# Designing a minibinder for an OmpR family response regulator

The target is a DNA-binding response regulator of the OmpR family from Salinibacter ruber, and the sequence used here may cover only one domain. The site considered lies mostly in its C-terminal half and comprises helices, a strand, loops and the tail of the chain.

Target sequence: MNDTQARILLIEGNEVHARATRNCLEKWHDVVLSSSVEEALDRFVPSDFDLLIIDWRLPGESGLSFAHDLQEGLGGEDLPIMMQTSEDRAKYVREAVEAGVDDYVVKPVRCETLRERVALLLEPSPACPQIAL

Starting binder, 72 residues in three helices: PPETPESRRLNAEQKSYLEQITKAAVKKGLNMKEVLKQIAELKVQIEEAGYDEAKQKKIIASLKAYLGLVEQ

Predicted starting complex, target first:
Amino acid sequence: MNDTQARILLIEGNEVHARATRNCLEKWHDVVLSSSVEEALDRFVPSDFDLLIIDWRLPGESGLSFAHDLQEGLGGEDLPIMMQTSEDRAKYVREAVEAGVDDYVVKPVRCETLRERVALLLEPSPACPQIAL
Amino acid sequence: PPETPESRRLNAEQKSYLEQITKAAVKKGLNMKEVLKQIAELKVQIEEAGYDEAKQKKIIASLKAYLGLVEQ
Repeated sequence: MNDTQARILLIEGNEVHARATRNCLEKWHDVVLSSSVEEALDRFVPSDFDLLIIDWRLPGESGLSFAHDLQEGLGGEDLPIMMQTSEDRAKYVREAVEAGVDDYVVKPVRCETLRERVALLLEPSPACPQIAL
Repeated sequence: PPETPESRRLNAEQKSYLEQITKAAVKKGLNMKEVLKQIAELKVQIEEAGYDEAKQKKIIASLKAYLGLVEQ
């Protein structure tokens, strides 16, 4: 029997969006919901999880701020981070990358796409090519 | 300057290439963090070009080049 199930922390302040995201993933993974960073940290530590899926806009601490905190050593610097957001402007994507976000997904996203991106973050990946800009 | 029909077509084409790059990177199993760094730089160029159709065409060439590298 293969053990491919991961434990995913999903931090999303909108209850409808949170349930939709969990529904896309819960057949394959153990998805734990929190409505804010503060709620999640009251109950869990980052090392309890294999992946963080976090919305940029949250009540209290933002997803970007929390990604930065994890990069600075809240015990989760090896935790892959997927940022979900409705924002696609370049300055926000750059800020997320600089905060240590591993994937940036613009809503709405199809369940199949979400599952593929999750699977990719759960596996080691080769370096990608770069282009001179 | 106001958006033109050609400018709208070029913006749609740029978005299509960005989507193709993302799909190709996922298919190749590439590190998405590194892909995002490249996409962010390309998006900066797209936003700086605005409605300048000559600049938009040059960006499409860059997007095509990067898609080709990712697909290798």

Every structure here is predicted, and every verdict on binding is computed from those models rather than measured. Each trial makes several substitutions in the best design so far, the incumbent, and is compared with it. Residues belong to the binder unless labelled as the target's. The first incumbent is the starting design, which has no reliable placement on the target.

## Trial 1: E34F, E41K and Q45M

Three polar residues of helix 2, none with an assignable partner, give way to two hydrophobic side chains and a lysine. Predicted binding is reduced. The variant also lacks a dependable pose, so contacts cannot explain the decline.

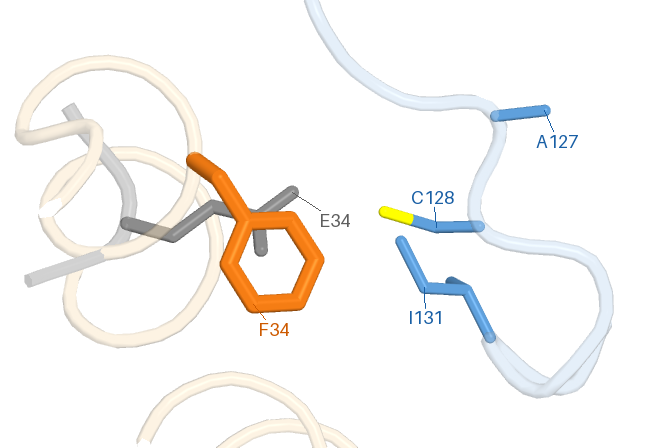
E34F near target A127, C128 and I131, with the old side chain gray, the new one orange and target residues blue. Dashes in these pictures mark polar contacts in a single prediction; only those that persist from model to model count as bonds in the text.

## Trial 2: V26L and E41W

Helix 1 receives a longer aliphatic side chain and helix 2 a large aromatic one, at positions with no known contacts. The variant comes out behind in the prediction, and its placement remains uncertain.

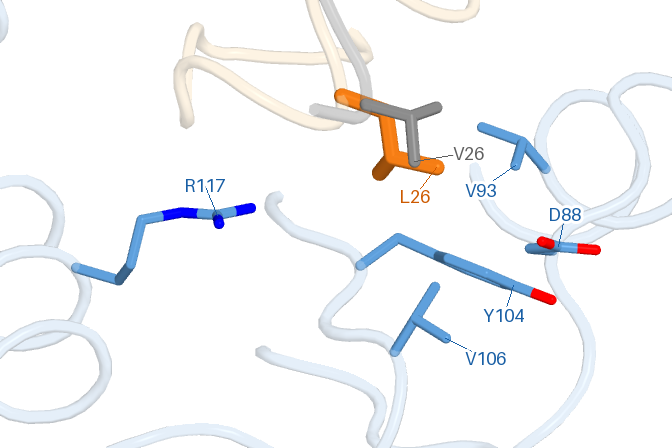
V26L with target residues including V93, Y104 and R117.

## Trial 3: M32F and S62F

Phenylalanines replace M32 in helix 2 and S62 in helix 3, neither yet located against the target. The modelled interaction gets weaker, with no trustworthy pose to show why.

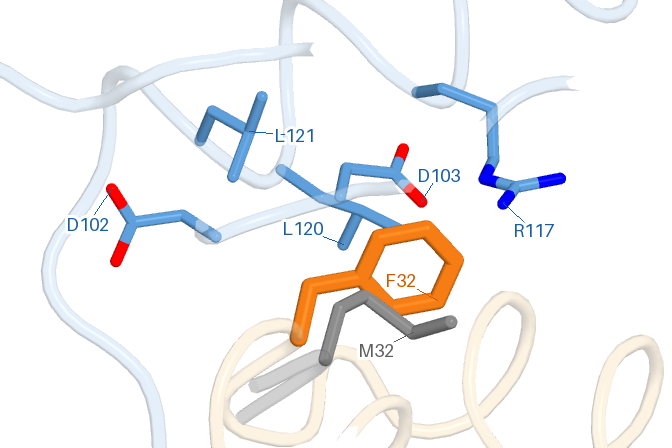
M32F near target D103, R117 and L120.

## Trial 4: M32Y and A54E

M32, still without a defined partner, now becomes tyrosine, while helix 3 gains a negative charge. These substitutions are expected to reduce affinity. The binder again fails to settle, and the starting design remains the incumbent.

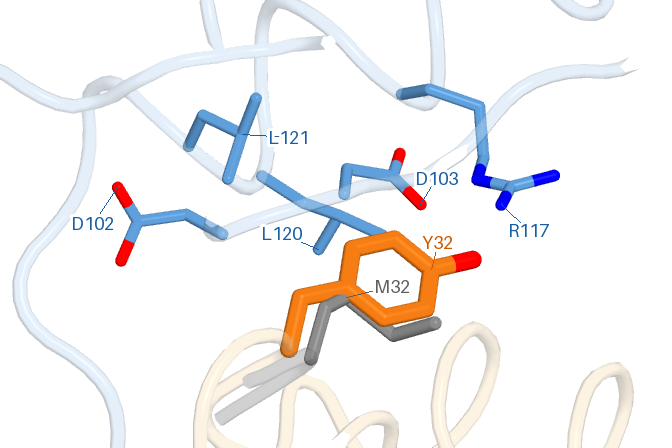
M32Y near target D103, R117 and L120.

## Trial 5: K43M and Y66F

Position 43 in helix 2 loses its charge and position 66 in helix 3 its hydroxyl; neither has established contacts. The modelled interface improves greatly, and the variant becomes the incumbent.

A well-defined pose emerges, with M43 against target A90 and V93, and F66 against target C128 and I131. Burying an ammonium or hydroxyl group without a partner is costly, so nonpolar replacements plausibly suit these patches. Their separate contributions are unknown.

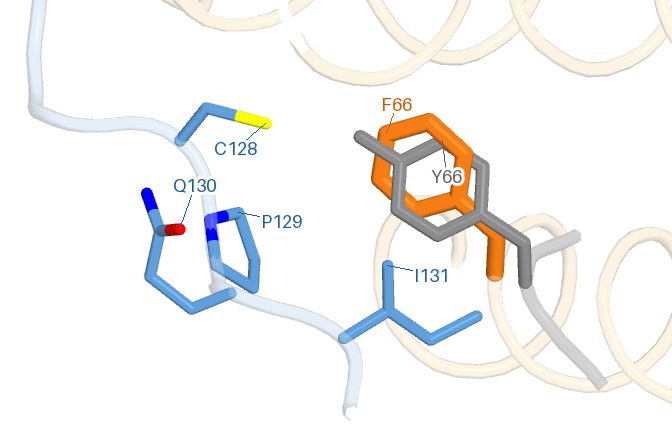
Y66F beside target C128, P129, Q130 and I131.

## Trial 6: T22V and L30H

T22 in helix 1 grazes target R117, and L30, in the following loop, rests on target C128 and P129. Predicted binding is sharply reduced, and the pose becomes unreliable. A polar imidazole may fit the tail less well than leucine, although T22V could also be responsible.

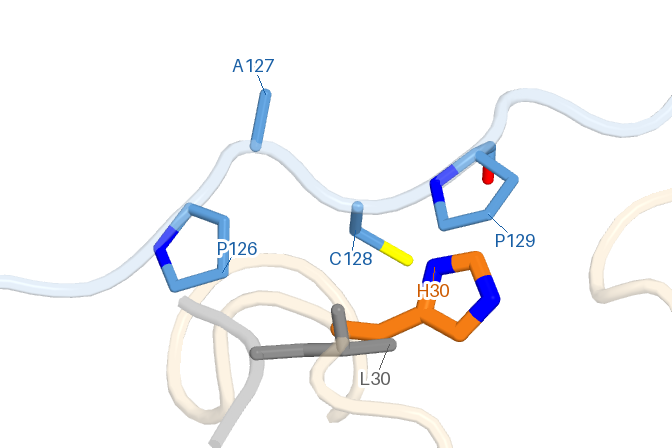
L30H beside target P126, A127, C128 and P129.

## Trial 7: S7Q, K33Y and L69S

S7 in helix 1 brushes target R89, while L69 in helix 3 lies on target P129 and I131. K33 in helix 2 packs against target G100 and D102, hydrogen-bonds to the backbone of both, and forms a salt bridge with the aspartate. Predicted binding is essentially unchanged, and the incumbent stays.

Y33 gives up the salt bridge but keeps the main-chain bond to target D102, and it packs on target V97 and bonds to its backbone. Q7 has no steady partner, S69 retains only target P129, and a like-charge approach between R9 and target R89 disappears. Gains and losses may cancel.

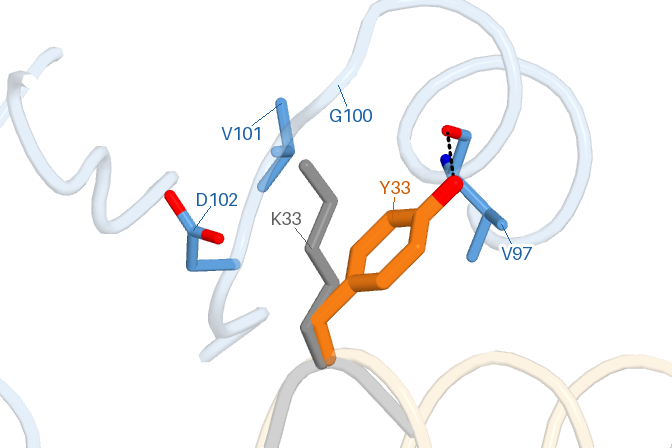
K33Y beside target V97, G100 and D102.

## Trial 8: Q45Y, E47L and F66M

In helix 2, Q45 just reaches target L133 and E47 rests on target A90; F66 covers target C128 and I131. The modelled interface deteriorates severely, leaving no credible pose. Flexible methionine may be a poor substitute for the flat ring, but three substitutions share this result.

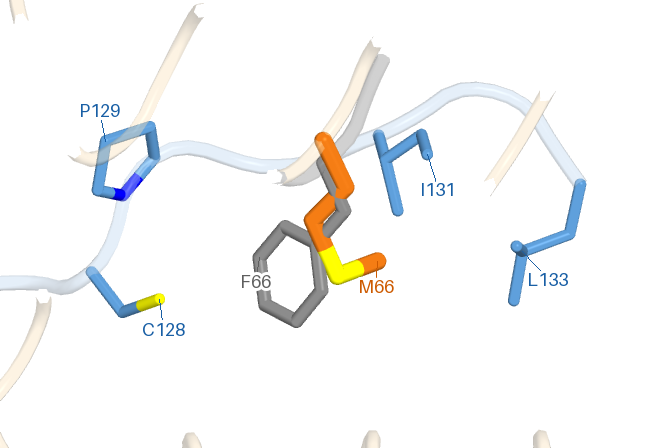
F66M near target C128, I131 and L133.

## Trial 9: T22E and K33R

T22, lightly touching target R117, becomes acidic. K33, bound to target G100 and D102, keeps its charge in a bulkier form. The variant comes out far behind in the prediction.

E22 still only grazes the target arginine. R33 preserves the salt bridge and main-chain bond with target D102 but loses the hydrogen bond to target G100. Meanwhile L36 leaves target V97 and A40 meets target R94. Taken with Y33, this suggests that backbone bonding and nearby packing matter more than the charge, though T22E confounds the comparison.

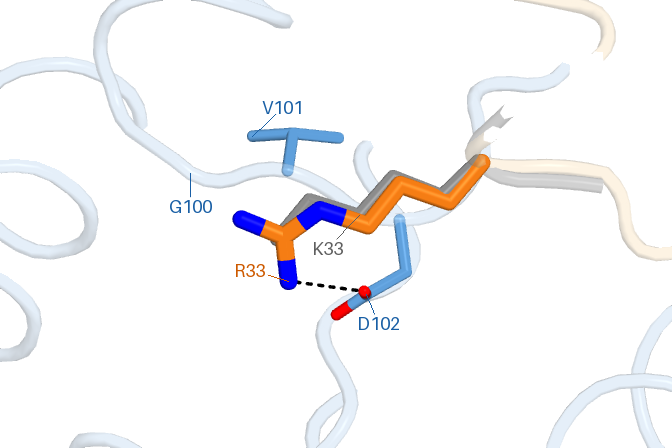
K33R beside target G100, V101 and D102.

## Trial 10: E34T and L36Y

Both positions lie in helix 2. E34 touches target A127 and hydrogen-bonds to the backbone of target C128, while L36 nestles among target V93, V97, D103 and Y104. The modelled interaction gets much weaker, and no firm pose survives. Tyrosine may be too large for the leucine's enclosed position, and shortening E34 may add to the cost.

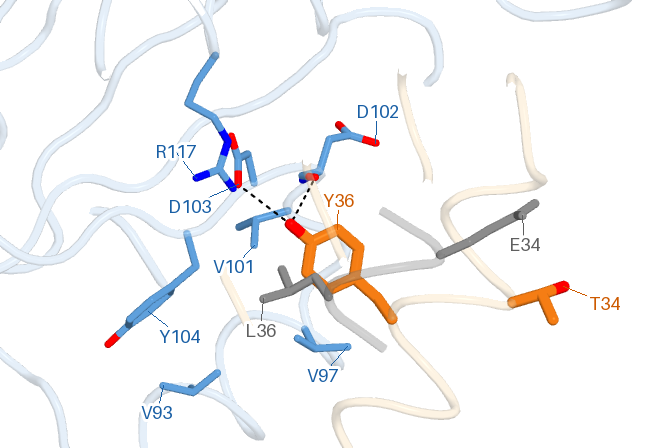
L36Y and E34T with target residues including V93, V97, D103 and Y104.

## Trial 11: L42F and A65E

L42 in helix 2 lies against target L133, and A65 in helix 3 skims target I131. The pair is expected to enhance affinity and is carried into a new incumbent.

Neither new side chain holds a steady target contact. Instead the pose shifts: A40 packs on target R94, E41 forms a salt bridge with it, and R9 no longer crowds target R89. L30 loses target C128, and N31 loses a main-chain bond to target P126. The benefit appears indirect, perhaps arising from better charge pairing.

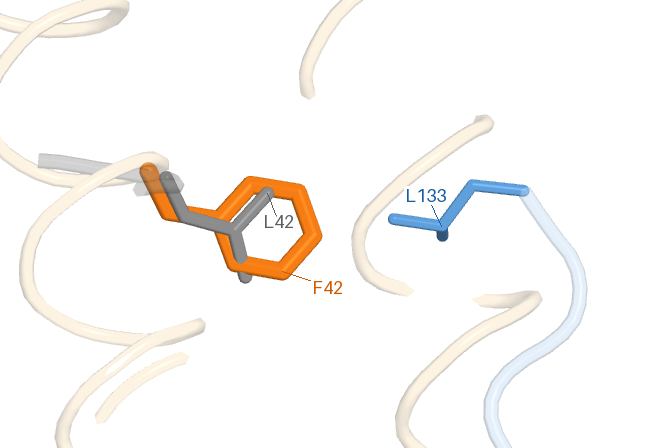
L42F near target L133.

## Trial 12: M43W and L69Y

Large aromatics replace M43, which sits on target A90 and V93, and L69, now only brushing target I131 and A132. Predicted binding falls steeply, and the placement becomes doubtful. Either ring could crowd a surface that accommodates a slimmer side chain.

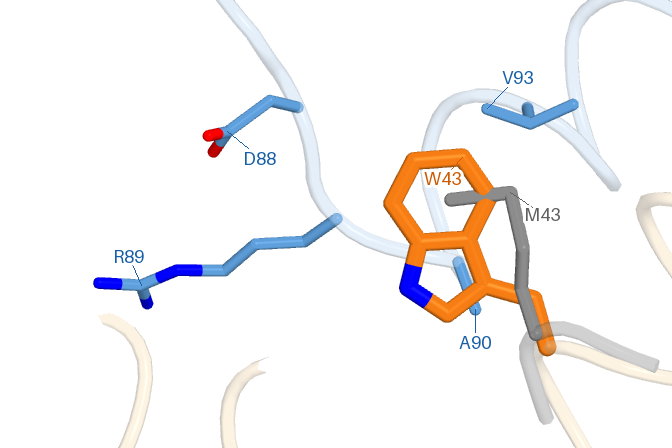
M43W near target R89, A90 and V93.

## Trial 13: L30M, M43P and E65I

L30 contacts target P129, M43 contacts target A90 and V93, and E65 has no regular partner. The modelled interface deteriorates badly and loses its defined pose. Proline is the likeliest cause, since it removes methionine's reach and cannot donate the backbone hydrogen bond that a helix needs.

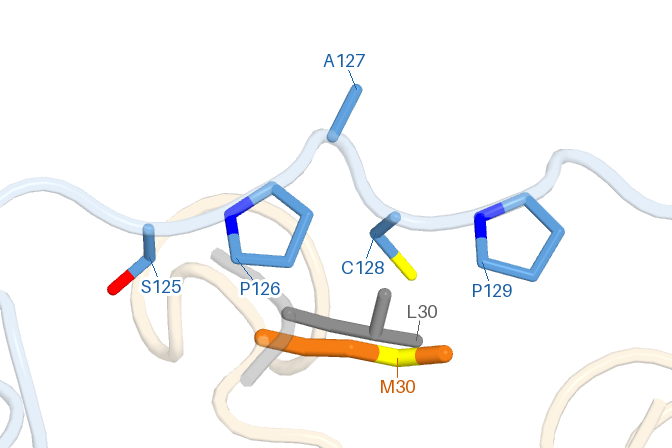
L30M beside target P126, C128 and P129.

## Trial 14: Q14S, E34G and Q38Y

Q14 in helix 1 makes no lasting contact. In helix 2, E34 now only grazes target C128 and P129, and Q38 grazes target L133. The modelled interaction gets stronger, and all three substitutions enter the incumbent.

Y38 packs against target C128, Q130, I131 and L133 and hydrogen-bonds to the backbone of target I131. S14 remains unengaged, and G34 just touches target C128. Elsewhere V26 meets target R117, V35 meets target C128, and N31 regains its bond to target P126. Tyrosine probably suits the tail by offering both a broad ring and a hydroxyl, with glycine perhaps making room, but neither is tested alone.

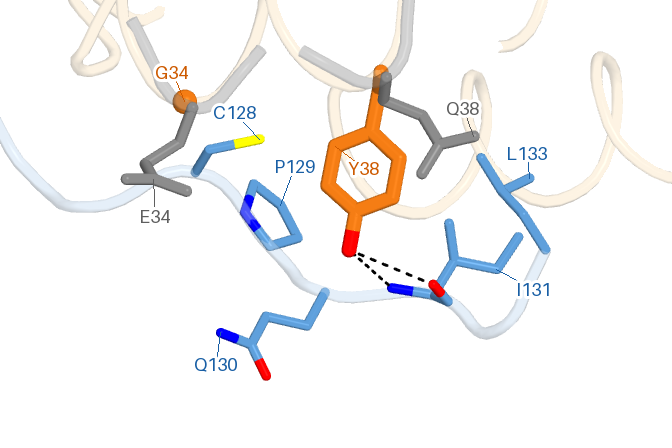
Q38Y and E34G beside target C128, Q130, I131 and L133.

## Trial 15: L30R and L69S

Two leucines facing the tail become polar: L30, now on target P126, and L69, on target P129 and I131. This variant comes out behind in the prediction. R30 moves to target P129, S69 makes only glancing contacts, and Y38 loses target Q130. Looser packing may explain the decline, but L69S appeared in trial 7 without a net loss, so its effect may depend on context.

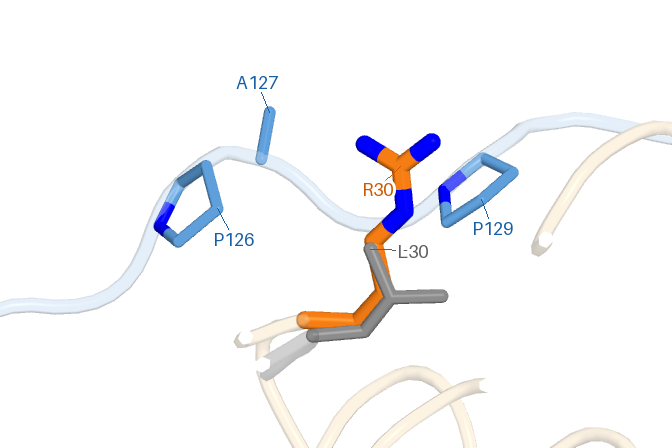
L30R beside target P126, A127 and P129.

## Trial 16: M43A and F66I

M43, on target A90 and V93, shrinks, and F66, on target C128 and I131, trades its ring for a branched chain. These substitutions are expected to reduce affinity greatly, and no convincing pose remains. Both replacements are nonpolar, which suggests that size and shape matter as well as hydrophobicity.

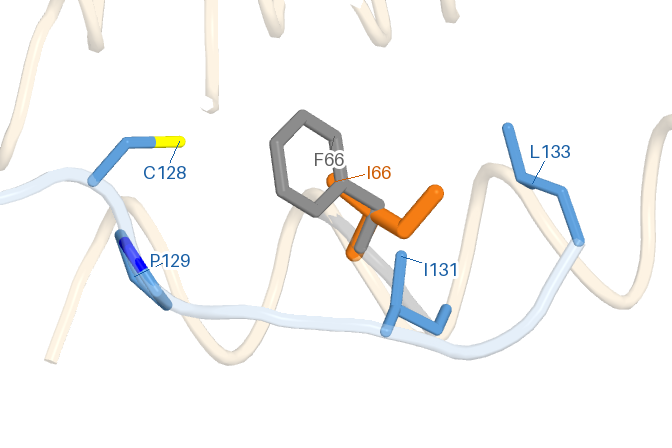
F66I near target C128, I131 and L133.

## Trial 17: N31L, E41R and L69I

The loop residue N31 shares a main-chain hydrogen bond with target P126. E41 pairs with target R94 and touches target L133, while L69 lies on target P129 and I131. The modelled interaction gets far weaker, and the pose is no longer dependable. Reversing the charge at 41 would turn attraction into repulsion, and leucine at 31 might disturb the loop's conformation.

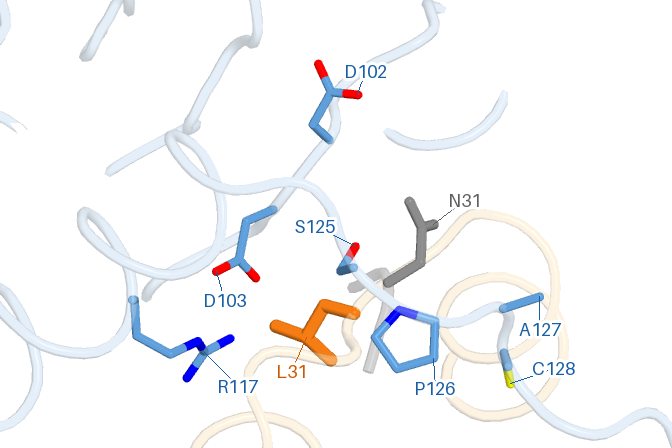
N31L near target residues including S125, P126 and A127.

## Trial 18: V35W and Y38K

V35 in helix 2 touches target C128, and Y38 spans the tail from target C128 to L133. Predicted binding is heavily reduced, with the binder's position left unresolved. Lysine lacks the ring that covered the tail, and tryptophan may overfill the space next to it.

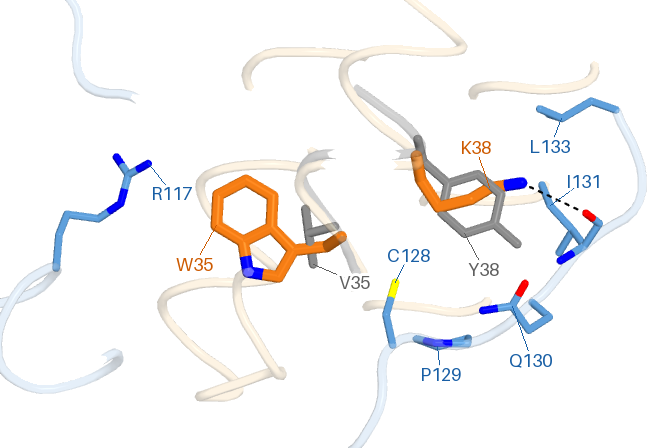
Y38K and V35W near target C128, Q130, I131 and L133.

## Trial 19: F42R and L69F

In the incumbent, F42 packs against target L133, and L69 against target P129 and I131. The modelled interface deteriorates sharply. Neither R42 nor F69 keeps a stable contact, N31 loses its bond to target P126, and both V35 and Y38 lose target C128. The tail seems to disengage at several points, suggesting that these residues support one another.

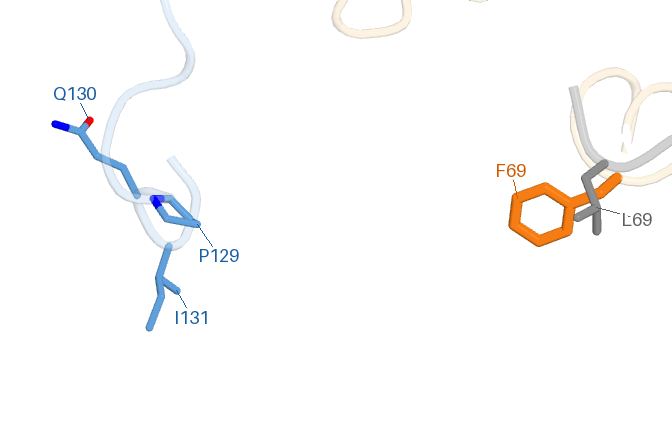
L69F near target P129, Q130 and I131.

## The resulting design

The best design overall is that of trial 14, carrying Q14S, E34G, Q38Y, L42F, K43M, A65E and Y66F. It has a confidently modelled interface and comes out far ahead of the start in the prediction.

Final sequence: PPETPESRRLNAESKSYLEQITKAAVKKGLNMKGVLKYIAEFMVQIEEAGYDEAKQKKIIASLKEFLGLVEQ

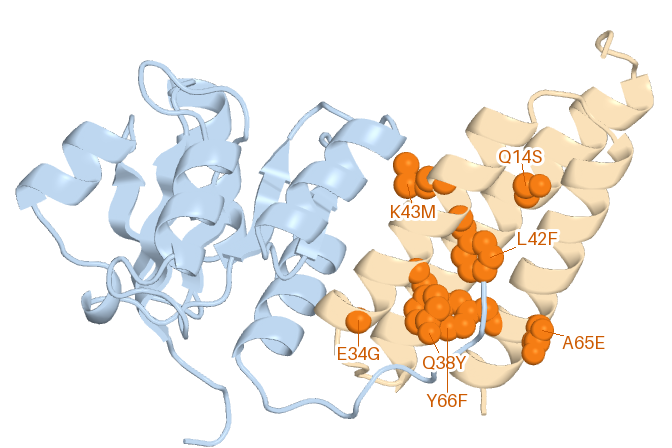
The final complex, with the target pale blue, the binder pale orange and side chains that differ from the start as orange spheres.

## What the predictions favor

Helix 2 carries most of the interface. Against the target helix bearing A90, V93 and V97, the models favor moderately sized nonpolar side chains at L36 and M43, with a small A40 between them. Polar anchors lie alongside: K33 engages target G100 and D102, and acidic E41 pairs with target R94. V26 and M32 add packing around target L120.

At the target's tail, the predictions favor tyrosine at 38 for packing and hydrogen bonding, phenylalanine at 66, and nonpolar support from L30, V35, F42 and L69. N31 secures the tail through its backbone.

Because substitutions come in groups, the warnings are provisional. The models argue against added bulk at 35, 36, 43 and 69, alanine or proline at 43, loss of the rings at 38 and 66, and arginine at 30, 33, 41 or 42. Overall, they favor side chains that closely match the target's small hydrophobic patches, with polar groups placed where a partner is available.